The surface this binder covers is mostly helical, with a few loop residues at its edge. It belongs to a HEAT repeat domain-containing protein from Candidatus Lokiarchaeota archaeon, and it mixes greasy patches of Leu, Ile, Phe and Trp with basic and acidic side chains, plus a loop rich in Asn. The binder is a minibinder of 84 residues. Every structure and every binding effect described here is computed, not measured.

Target sequence: MTEEKSRDADFNELIKDMFHAEEWKERAEAVRTLGFMQDGRVVNLMVKALKKEKEFNVINRLIEALGRIGNPKATRAILDKLKIEQGKDHPNKYRIIAIIESLMRIKDKRALAYIGHFLNSNDDELKDLAKQAFDTIEPNWREILEKEKREKNLEEIFGKI

Starting binder sequence: MSDDDDDDDEDDEEFSNLFHMVGQRLQEIIESHEDEDDSKTWILIAMLVFQFGDIQKKFKKSDSKESKREAIKELKKLHKVVQR

In silico complex, binder last:
């Protein structure tokens, strides 16, 4: 087996482990390894795994890995996890931090609509993280907002959306 | 027993129903712009979501009927904005 074919066999085995390893820790390790490889082939497969996975810790590892890969194709799936978490009586803060950090790495502007909720959070850590996320994803966000407020009334601004 | 308990329940129910409607409309706005890559559009949508959350925070912090009614007024204004 050539070196390139050995890497493909290793990649395929990691994909099998991510979906099918019986122990959650083995699935999580496969996810972690695949995320560090930053192989473009993995994003759609990880999105599929994220939708199917039920183990709390593996879901977090998938969110982190997708953020490390940085492909906007993952944005919707990660945002769906945020929406689910925010619908709970007691949202898990660790999950929310993992989601926002992952979205910051992806830098998809669509995430701003959902992260904006946390700009007025009672939790100072989440509030600060949300501000950091806005600065990272769209560095000019304050200037954009101030210009729109000055040049247009609020009803005119929001009526165009 | 407080004579204001029934009025507080009505304000809570009114706020909850209106909040749900505005939240659904905001989700529809987000979904209708899913393919948009314009920064201005997404910043403006984010500010709608921020206002939505700020109104909820004000309502939850409210310790008077007057402040609850003010939060409901703000939510009604936001509702008008997102209905267009």
């Amino acid at each position: 087996m050539t070196e390139e074919k050995s890497r493909d066999a290793d990649f395929n085995e990691l994909i099998k482990d991510m979906f099918h390893a019986e122990e959650w820790k083995e699935r999580a390790e496969a996810v972690r390894t695949l995320g560090f490889m930053q192989d473009g082939r993995v994003v759609n497969l990880m999105v599929k795994a994220l939708k199917k996975e039920k183990e709390f810790n593996v879901i977090n590892r998938l969110i982190e890995a997708l953020g490390r890969i940085g492909n906007p194709k993952a944005t919707r799936a990660i945002l769906d996890k945020l929406k689910i978490e925010q619908g709970k009586d007691h949202p898990n803060k660790y999950r929310i931090i993992a989601i926002i950090e992952s979205l910051m790495r992806i830098k998809d502007k669509r995430a701003l609509a959902y992260i904006g909720h946390f700009l007025n959070s009672n939790d100072d850590e989440l509030k600060d993280l949300a501000k950091q996320a806005f600065d990272t994803i769209e560095p000019n966000w304050r200037e954009i907002l101030e210009k729109e407020k000055r040049e247009k009334n609020l009803e005119e601004i929001f009526g165009k959306i | 027993m407080s004579d204001d308990d029934d009025d507080d329940d009505e304000d809570d129910e009114e706020f909850s129903n209106l909040f749900h409607m505005v939240g659904q409309r905001l989700q529809e706005i987000i979904e209708s712009h899913e393919d948009e890559d314009d920064s201005k559009t997404w910043i403006l949508i984010a500010m709608l979501v921020f206002q939505f959350g700020d109104i909820q925070k004000k309502f939850k912090k409210s310790d008077s009927k007057e402040s609850k009614r003010e939060a409901i007024k703000e939510l009604k204004k936001l509702h008008k904005v997102v209905q267009r």

In the starting model, helix 2 of the binder supplies most of the contacts. Binder Trp42 lies against target Lys109, Arg110 and Ala113, while binder Met47 and Leu48 reach target Phe158. Binder Ser39 hydrogen-bonds to target Lys109 and Glu138. Beside helix 2, binder Gln27 on helix 1 hydrogen-bonds to target Tyr114, and binder Glu34, in a loop, forms salt bridges with target Arg76 and Arg110. Each step below is compared with the parent sequence, meaning the best design so far.

## Step 1: position 49

Val49 sits on helix 2 of the binder. What happens when a small polar residue takes its place, in the change Val49Ser?

Predicted affinity is higher, and Val49Ser joins the parent sequence. Val49 only grazes target Ala113. Ser49 hydrogen-bonds to the backbone of Ala113 and also rests against target Gly116. A likely reason is polarity: Ser can hydrogen-bond to the exposed backbone, and the side chain of Val cannot.

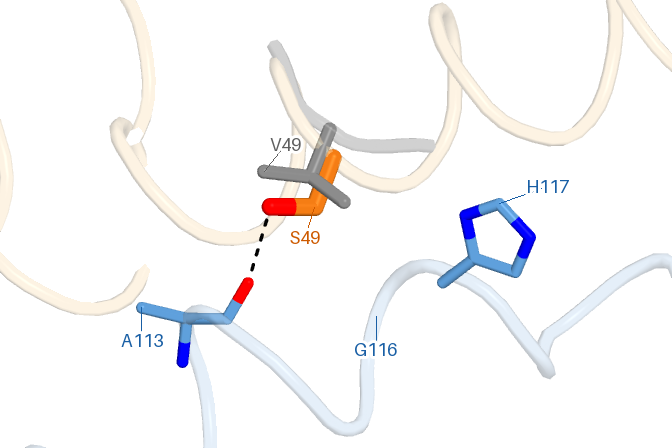
Close-up of Val49Ser near target Ala113, Gly116 and His117, with the old side chain in gray, the new one in orange and the target's residues in blue. Each close-up shows one of several predicted models, with close polar atoms joined by dashes; only those that persist from model to model count as bonds in the text.

## Step 2: positions 37 and 54

Two changes come together: Asp37Glu in a loop and Asp54Thr on helix 2. How does the pair compare with the parent sequence?

The pair is predicted to be tolerated, with affinity about the same, so the parent sequence stays as it is. Residue 37 remains only loosely near target Lys109, and it keeps its negative charge. Asp54 hydrogen-bonds to target Asn120, whereas Thr54 merely brushes it. The loss of that bond seems to cost little here, perhaps because the contact is a minor one.

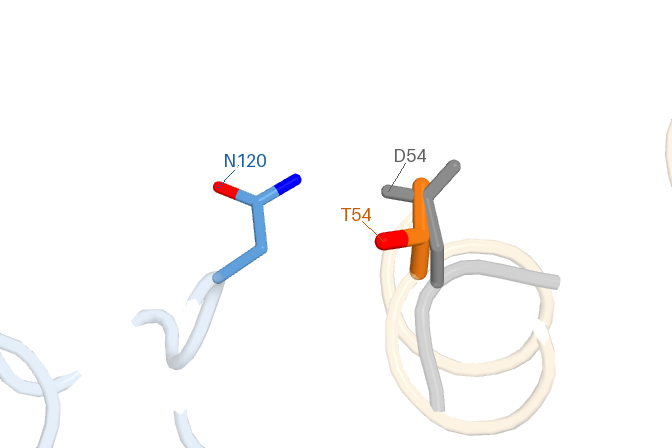
Close-up of Asp54Thr near target Asn120.

## Step 3: position 46

Ala46 is on the inward side of helix 2. What does a larger nonpolar side chain do there, in Ala46Leu?

It is predicted to bind far worse, and the parent sequence is kept. Ala46 touches target Leu112 and Phe134. Leu46 touches more of the target, including Gly116, Leu119, Phe134, Trp141 and Leu145, but the whole binder shifts. Binder Gln27 loses its hydrogen bond to target Tyr114, and binder Ser39 loses its bond to target Lys109. The extra size probably does not fit without moving the binder.

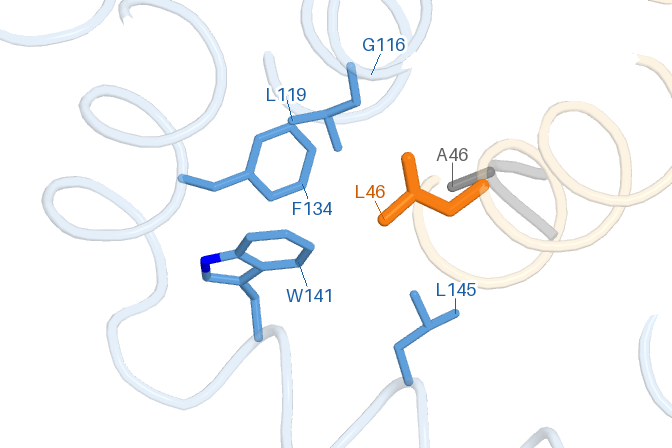
Close-up of Ala46Leu, with the old binder laid onto the new pose, near target Gly116, Leu119, Phe134, Trp141 and Leu145.

## Step 4: position 54

Asp54Thr now appears alone. Does it shift the prediction when nothing else changes?

Hardly: the predicted effect is close to neutral, and the parent sequence is unchanged. Both Asp54 and Thr54 hydrogen-bond to target Asn120 in these models. Both side chains are polar, which may be why one can stand in for the other.

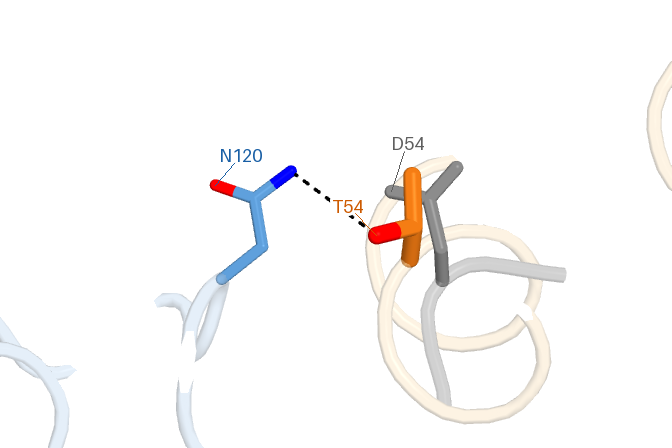
Close-up of Asp54Thr near target Asn120.

## Step 5: positions 47 and 77

Met47Arg, on helix 2, is paired with Lys77Tyr, on helix 3. Is the pair expected to help or hurt?

It is expected to hurt, and the parent sequence stays. Met47 lies against target Phe134, Leu145 and Phe158. Arg47 keeps Leu145, gains Leu154 and loses both Phe contacts. Tyr77 comes only loosely near target Glu155, where Lys77 has no steady contact. A charged side chain probably suits this greasy pocket poorly, though the pair is not tested apart.

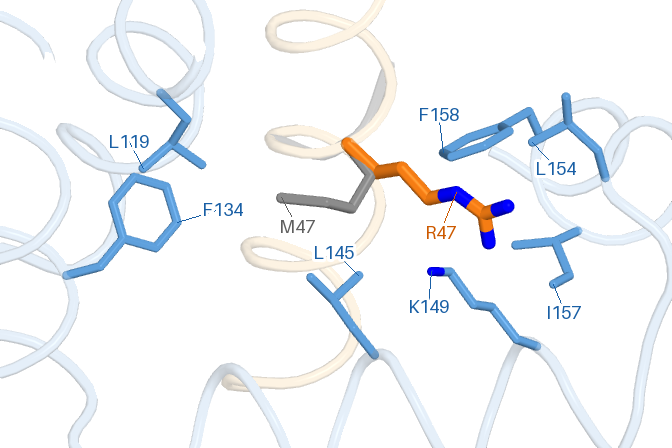
Close-up of Met47Arg near target Leu119, Phe134, Leu145, Lys149, Leu154, Ile157 and Phe158.

## Step 6: position 40

Lys40 is near the start of helix 2. What follows from swapping its charge for a neutral, flexible side chain, in Lys40Met?

The change is predicted to be damaging, so Lys40 stays in the parent sequence. Lys40 lies against target Glu148; Met40 still does, and adds target Ile144. Contact is therefore not what is lost. Charge may be, since Met cannot offer a positive partner to the acidic Glu148.

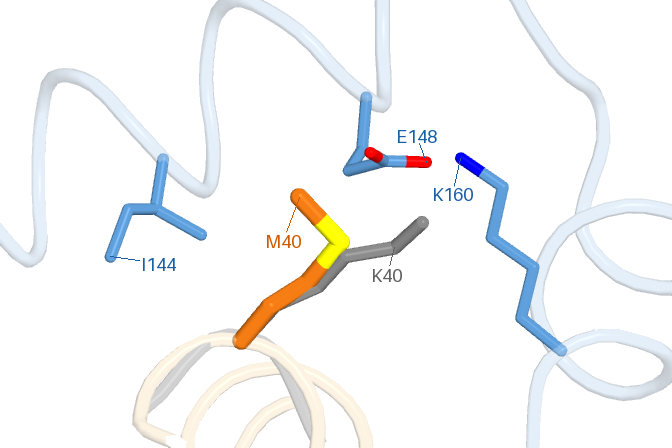
Close-up of Lys40Met near target Ile144, Glu148 and Lys160.

## Step 7: position 46

Back at position 46, the change is Ala46Gly, which removes the side chain. Where does predicted affinity go?

It goes higher, and Gly46 enters the parent sequence. The contacts with target Leu112 and Phe134 give way to loose ones with target Leu112, Ala113, Gly116 and His117. Nearby, binder Ser49 now rests against target His117, and binder Lys40 against target Ile144. Less bulk probably lets the helix settle better, in keeping with the result for Leu46.

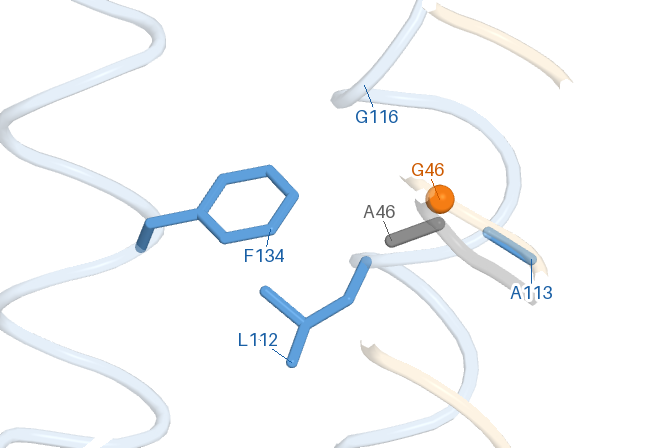
Close-up of Ala46Gly near target Leu112, Ala113, Gly116 and Phe134.

## Step 8: positions 19 and 50

Phe19Tyr on helix 1 is combined with Phe50Ala on helix 2. How does this pair fare?

The pair is predicted to be advantageous, and both changes are carried forward. Tyr19 comes loosely near target His117, where Phe19 has no steady contact. Ala50 keeps target Leu119 but gives up target Asn120, and binder Asp54 loses its hydrogen bond to Asn120. Since contacts are lost overall near Asn120, they do not explain the gain, and the pair cannot be credited to either change.

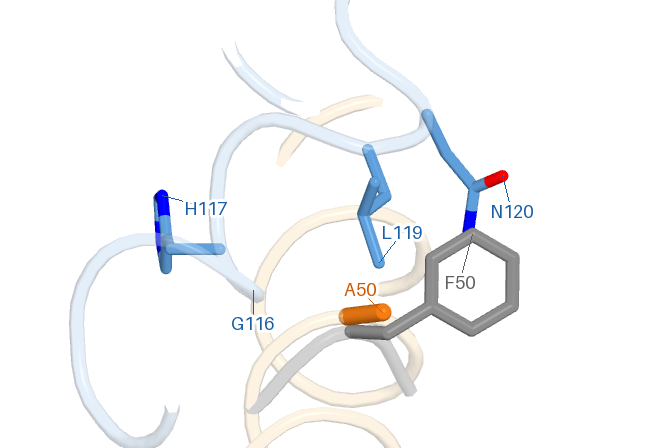
Close-up of Phe50Ala near target Gly116, His117, Leu119 and Asn120.

## Step 9: positions 43 and 45

Two Ile residues on helix 2 become smaller: Ile43Val and Ile45Ala. What is the predicted effect?

It is negative, and the parent sequence keeps both Ile residues. Val43 still touches target Trp141 and Ile144, and gains Glu138. Ala45 still touches target Ala113, but neighboring binder Leu44 loses target Ile161. The likely cost is reduced nonpolar surface, though this pair alone cannot say at which position.

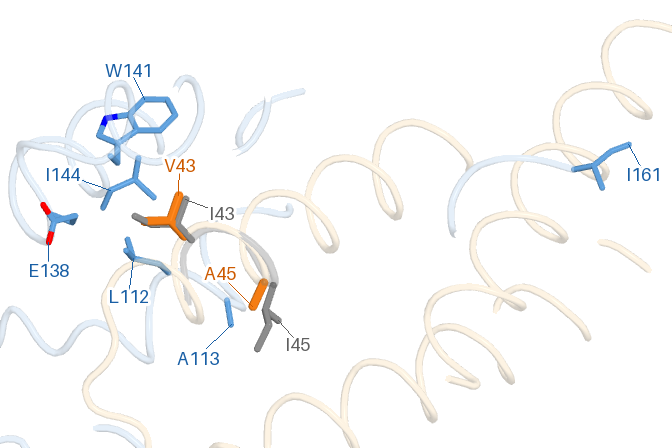
Close-up of Ile43Val and Ile45Ala near target Leu112, Ala113, Glu138, Trp141, Ile144 and Ile161.

## Step 10: position 64

Ser64 lies in a loop. Does Ser64Thr matter?

Not noticeably: it is predicted to be tolerated, and the parent sequence stands. Neither side chain has a steady contact with the target, so little direct effect would be expected.

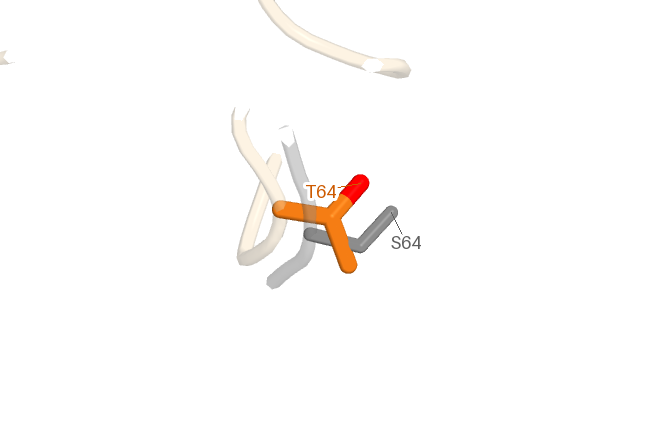
Close-up of Ser64Thr, with no target residue close enough to be drawn.

## Step 11: positions 45 and 57

Ile45Ala returns, now with Lys57Asp near the end of helix 2. Is this combination better or worse than the parent sequence?

It is predicted to bind worse, and neither change is kept. Ala45 still touches target Ala113, while binder Leu44 loses target Ile161 and binder Ser39 loses its packing on target Lys109. Lys57 hydrogen-bonds to the backbone of target Asn120 and rests on Asn122; Asp57 only skims Asn122. Smaller nonpolar surface at 45 could account for the loss, but the pair leaves the share of position 57 open.

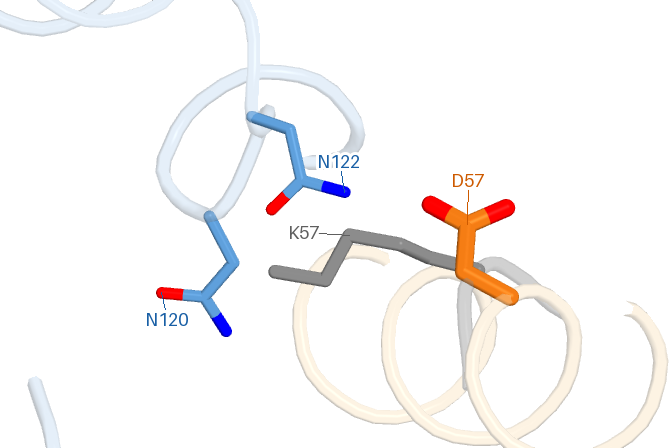
Close-up of Lys57Asp near target Asn120 and Asn122.

## Step 12: positions 40 and 43

Lys40Arg keeps a positive charge, and Ile43Met brings a longer nonpolar side chain. What do they do together?

Together they are expected to hurt, so the parent sequence is retained. Arg40 keeps the salt bridge with target Glu148, and Met43 gains target Leu112, Phe134 and Leu145. Yet the binder shifts, and helix 1 loses its contacts with target Tyr114 through binder Gln27 and Ile30. The different size of the new side chains may force that shift, but neither can be singled out.

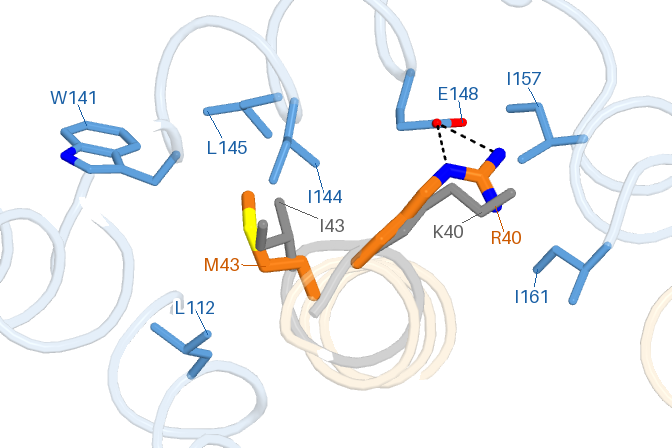
Close-up of Lys40Arg and Ile43Met near target Leu112, Trp141, Ile144, Leu145, Glu148, Ile157 and Ile161.

## Step 13: position 45

Ile45Ala is now the only change. How large is its effect?

Large: predicted affinity is far lower, and Ile45 remains. Ala45 still touches target Ala113, but salt bridges from binder Glu34 to target Arg110 and from binder Lys40 to target Glu148 disappear, as does the contact of binder Leu44 with target Ile161. The smaller Ala probably supplies too little nonpolar surface to hold this region in place.

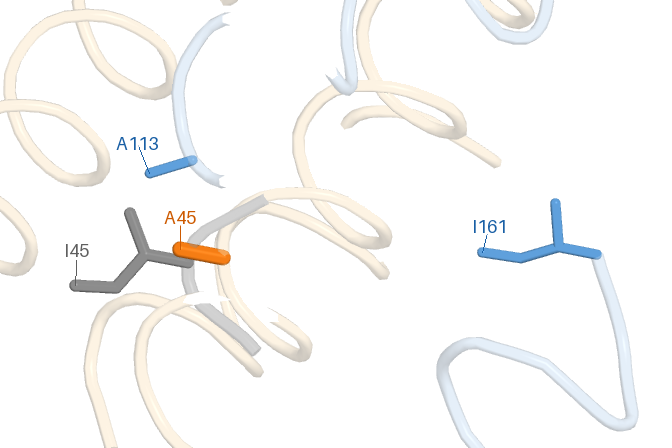
Close-up of Ile45Ala near target Ala113 and Ile161.

## Step 14: position 40

Lys40Tyr puts an aromatic ring where the Lys was. Does the parent sequence gain or lose by it?

It loses heavily, in prediction, and Lys40 is kept. Tyr40 still lies against target Ile144 and Glu148, but the salt bridge with Glu148 is gone. As with Met40, the missing positive charge is the plainest explanation.

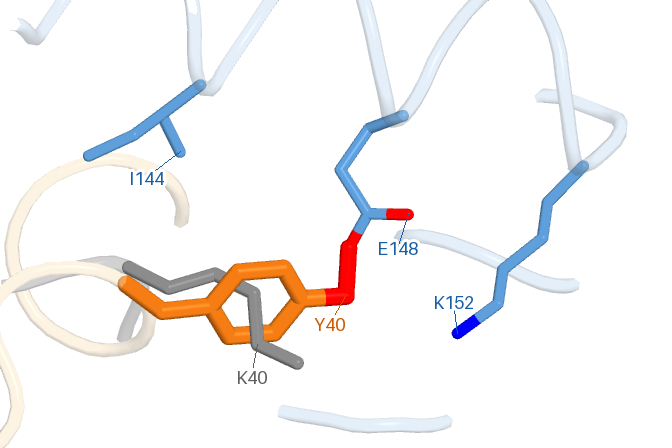
Close-up of Lys40Tyr near target Ile144, Glu148 and Lys152.

## Step 15: positions 54 and 57

Asp54Ala and Lys57Asp, both near the end of helix 2, are made together. What is the predicted result?

Predicted affinity is higher, and both changes enter the parent sequence. Ala54 only skims target Asn120, which Asp54 packs against. The hydrogen bond of residue 57 moves from the backbone of target Asn120 to that of Asn122. One polar contact replaces another, so the contacts do not show why the pair does better, nor which change matters more.

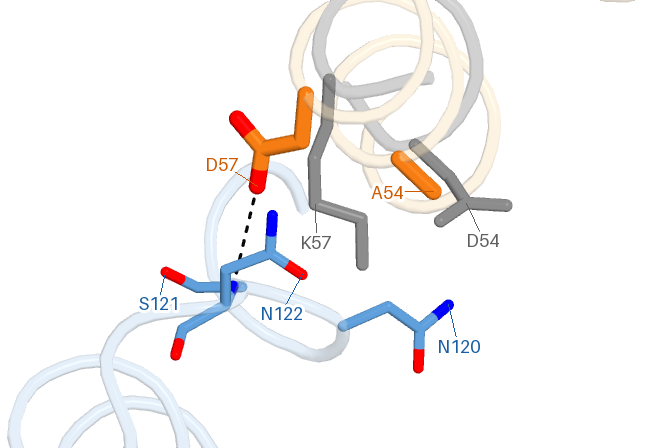
Close-up of Asp54Ala and Lys57Asp near target Asn120, Ser121 and Asn122.

## What this target wants from a binder

The sequence from step 15 is the best overall, predicted to bind far better than the start:

Final binder sequence: MSDDDDDDDEDDEEFSNLYHMVGQRLQEIIESHEDEDDSKTWILIGMLSAQFGAIQDKFKKSDSKESKREAIKELKKLHKVVQR

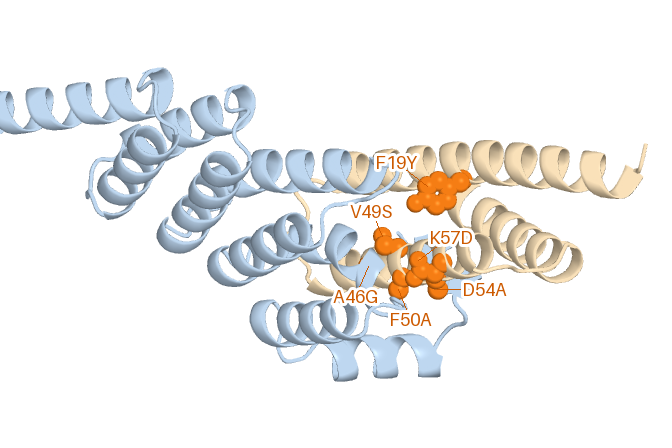
The whole final complex, with the target in pale blue, the binder in pale orange and the side chains that differ from the start as orange spheres.

The predictions favor a helix 2 that lies close to the target. Position 46 wants almost no side chain: Gly does better than Ala, and Leu far worse. Position 49 favors a small polar Ser that can hydrogen-bond to the backbone of target Ala113. Position 45 needs the nonpolar bulk of Ile, and trimming it to Ala is best avoided.

Position 40 favors Lys, facing target Glu148; neutral Met and Tyr both do worse. Arg is less clear, having been tried only alongside Ile43Met. Keeping Ile43 and a nonpolar Met47 also looks sensible, but their replacements were tested only in pairs.

Toward the Asn-rich loop, Ala50 is favored together with Tyr19, and Asp57 together with Ala54, with the credit unresolved in both pairs. Position 54 itself seems forgiving, since Thr changes little. Binder Gln27, Glu34, Ser39 and Trp42 keep contacts with the target in the final model, but none was varied, so their importance is inferred from the modelled contacts alone.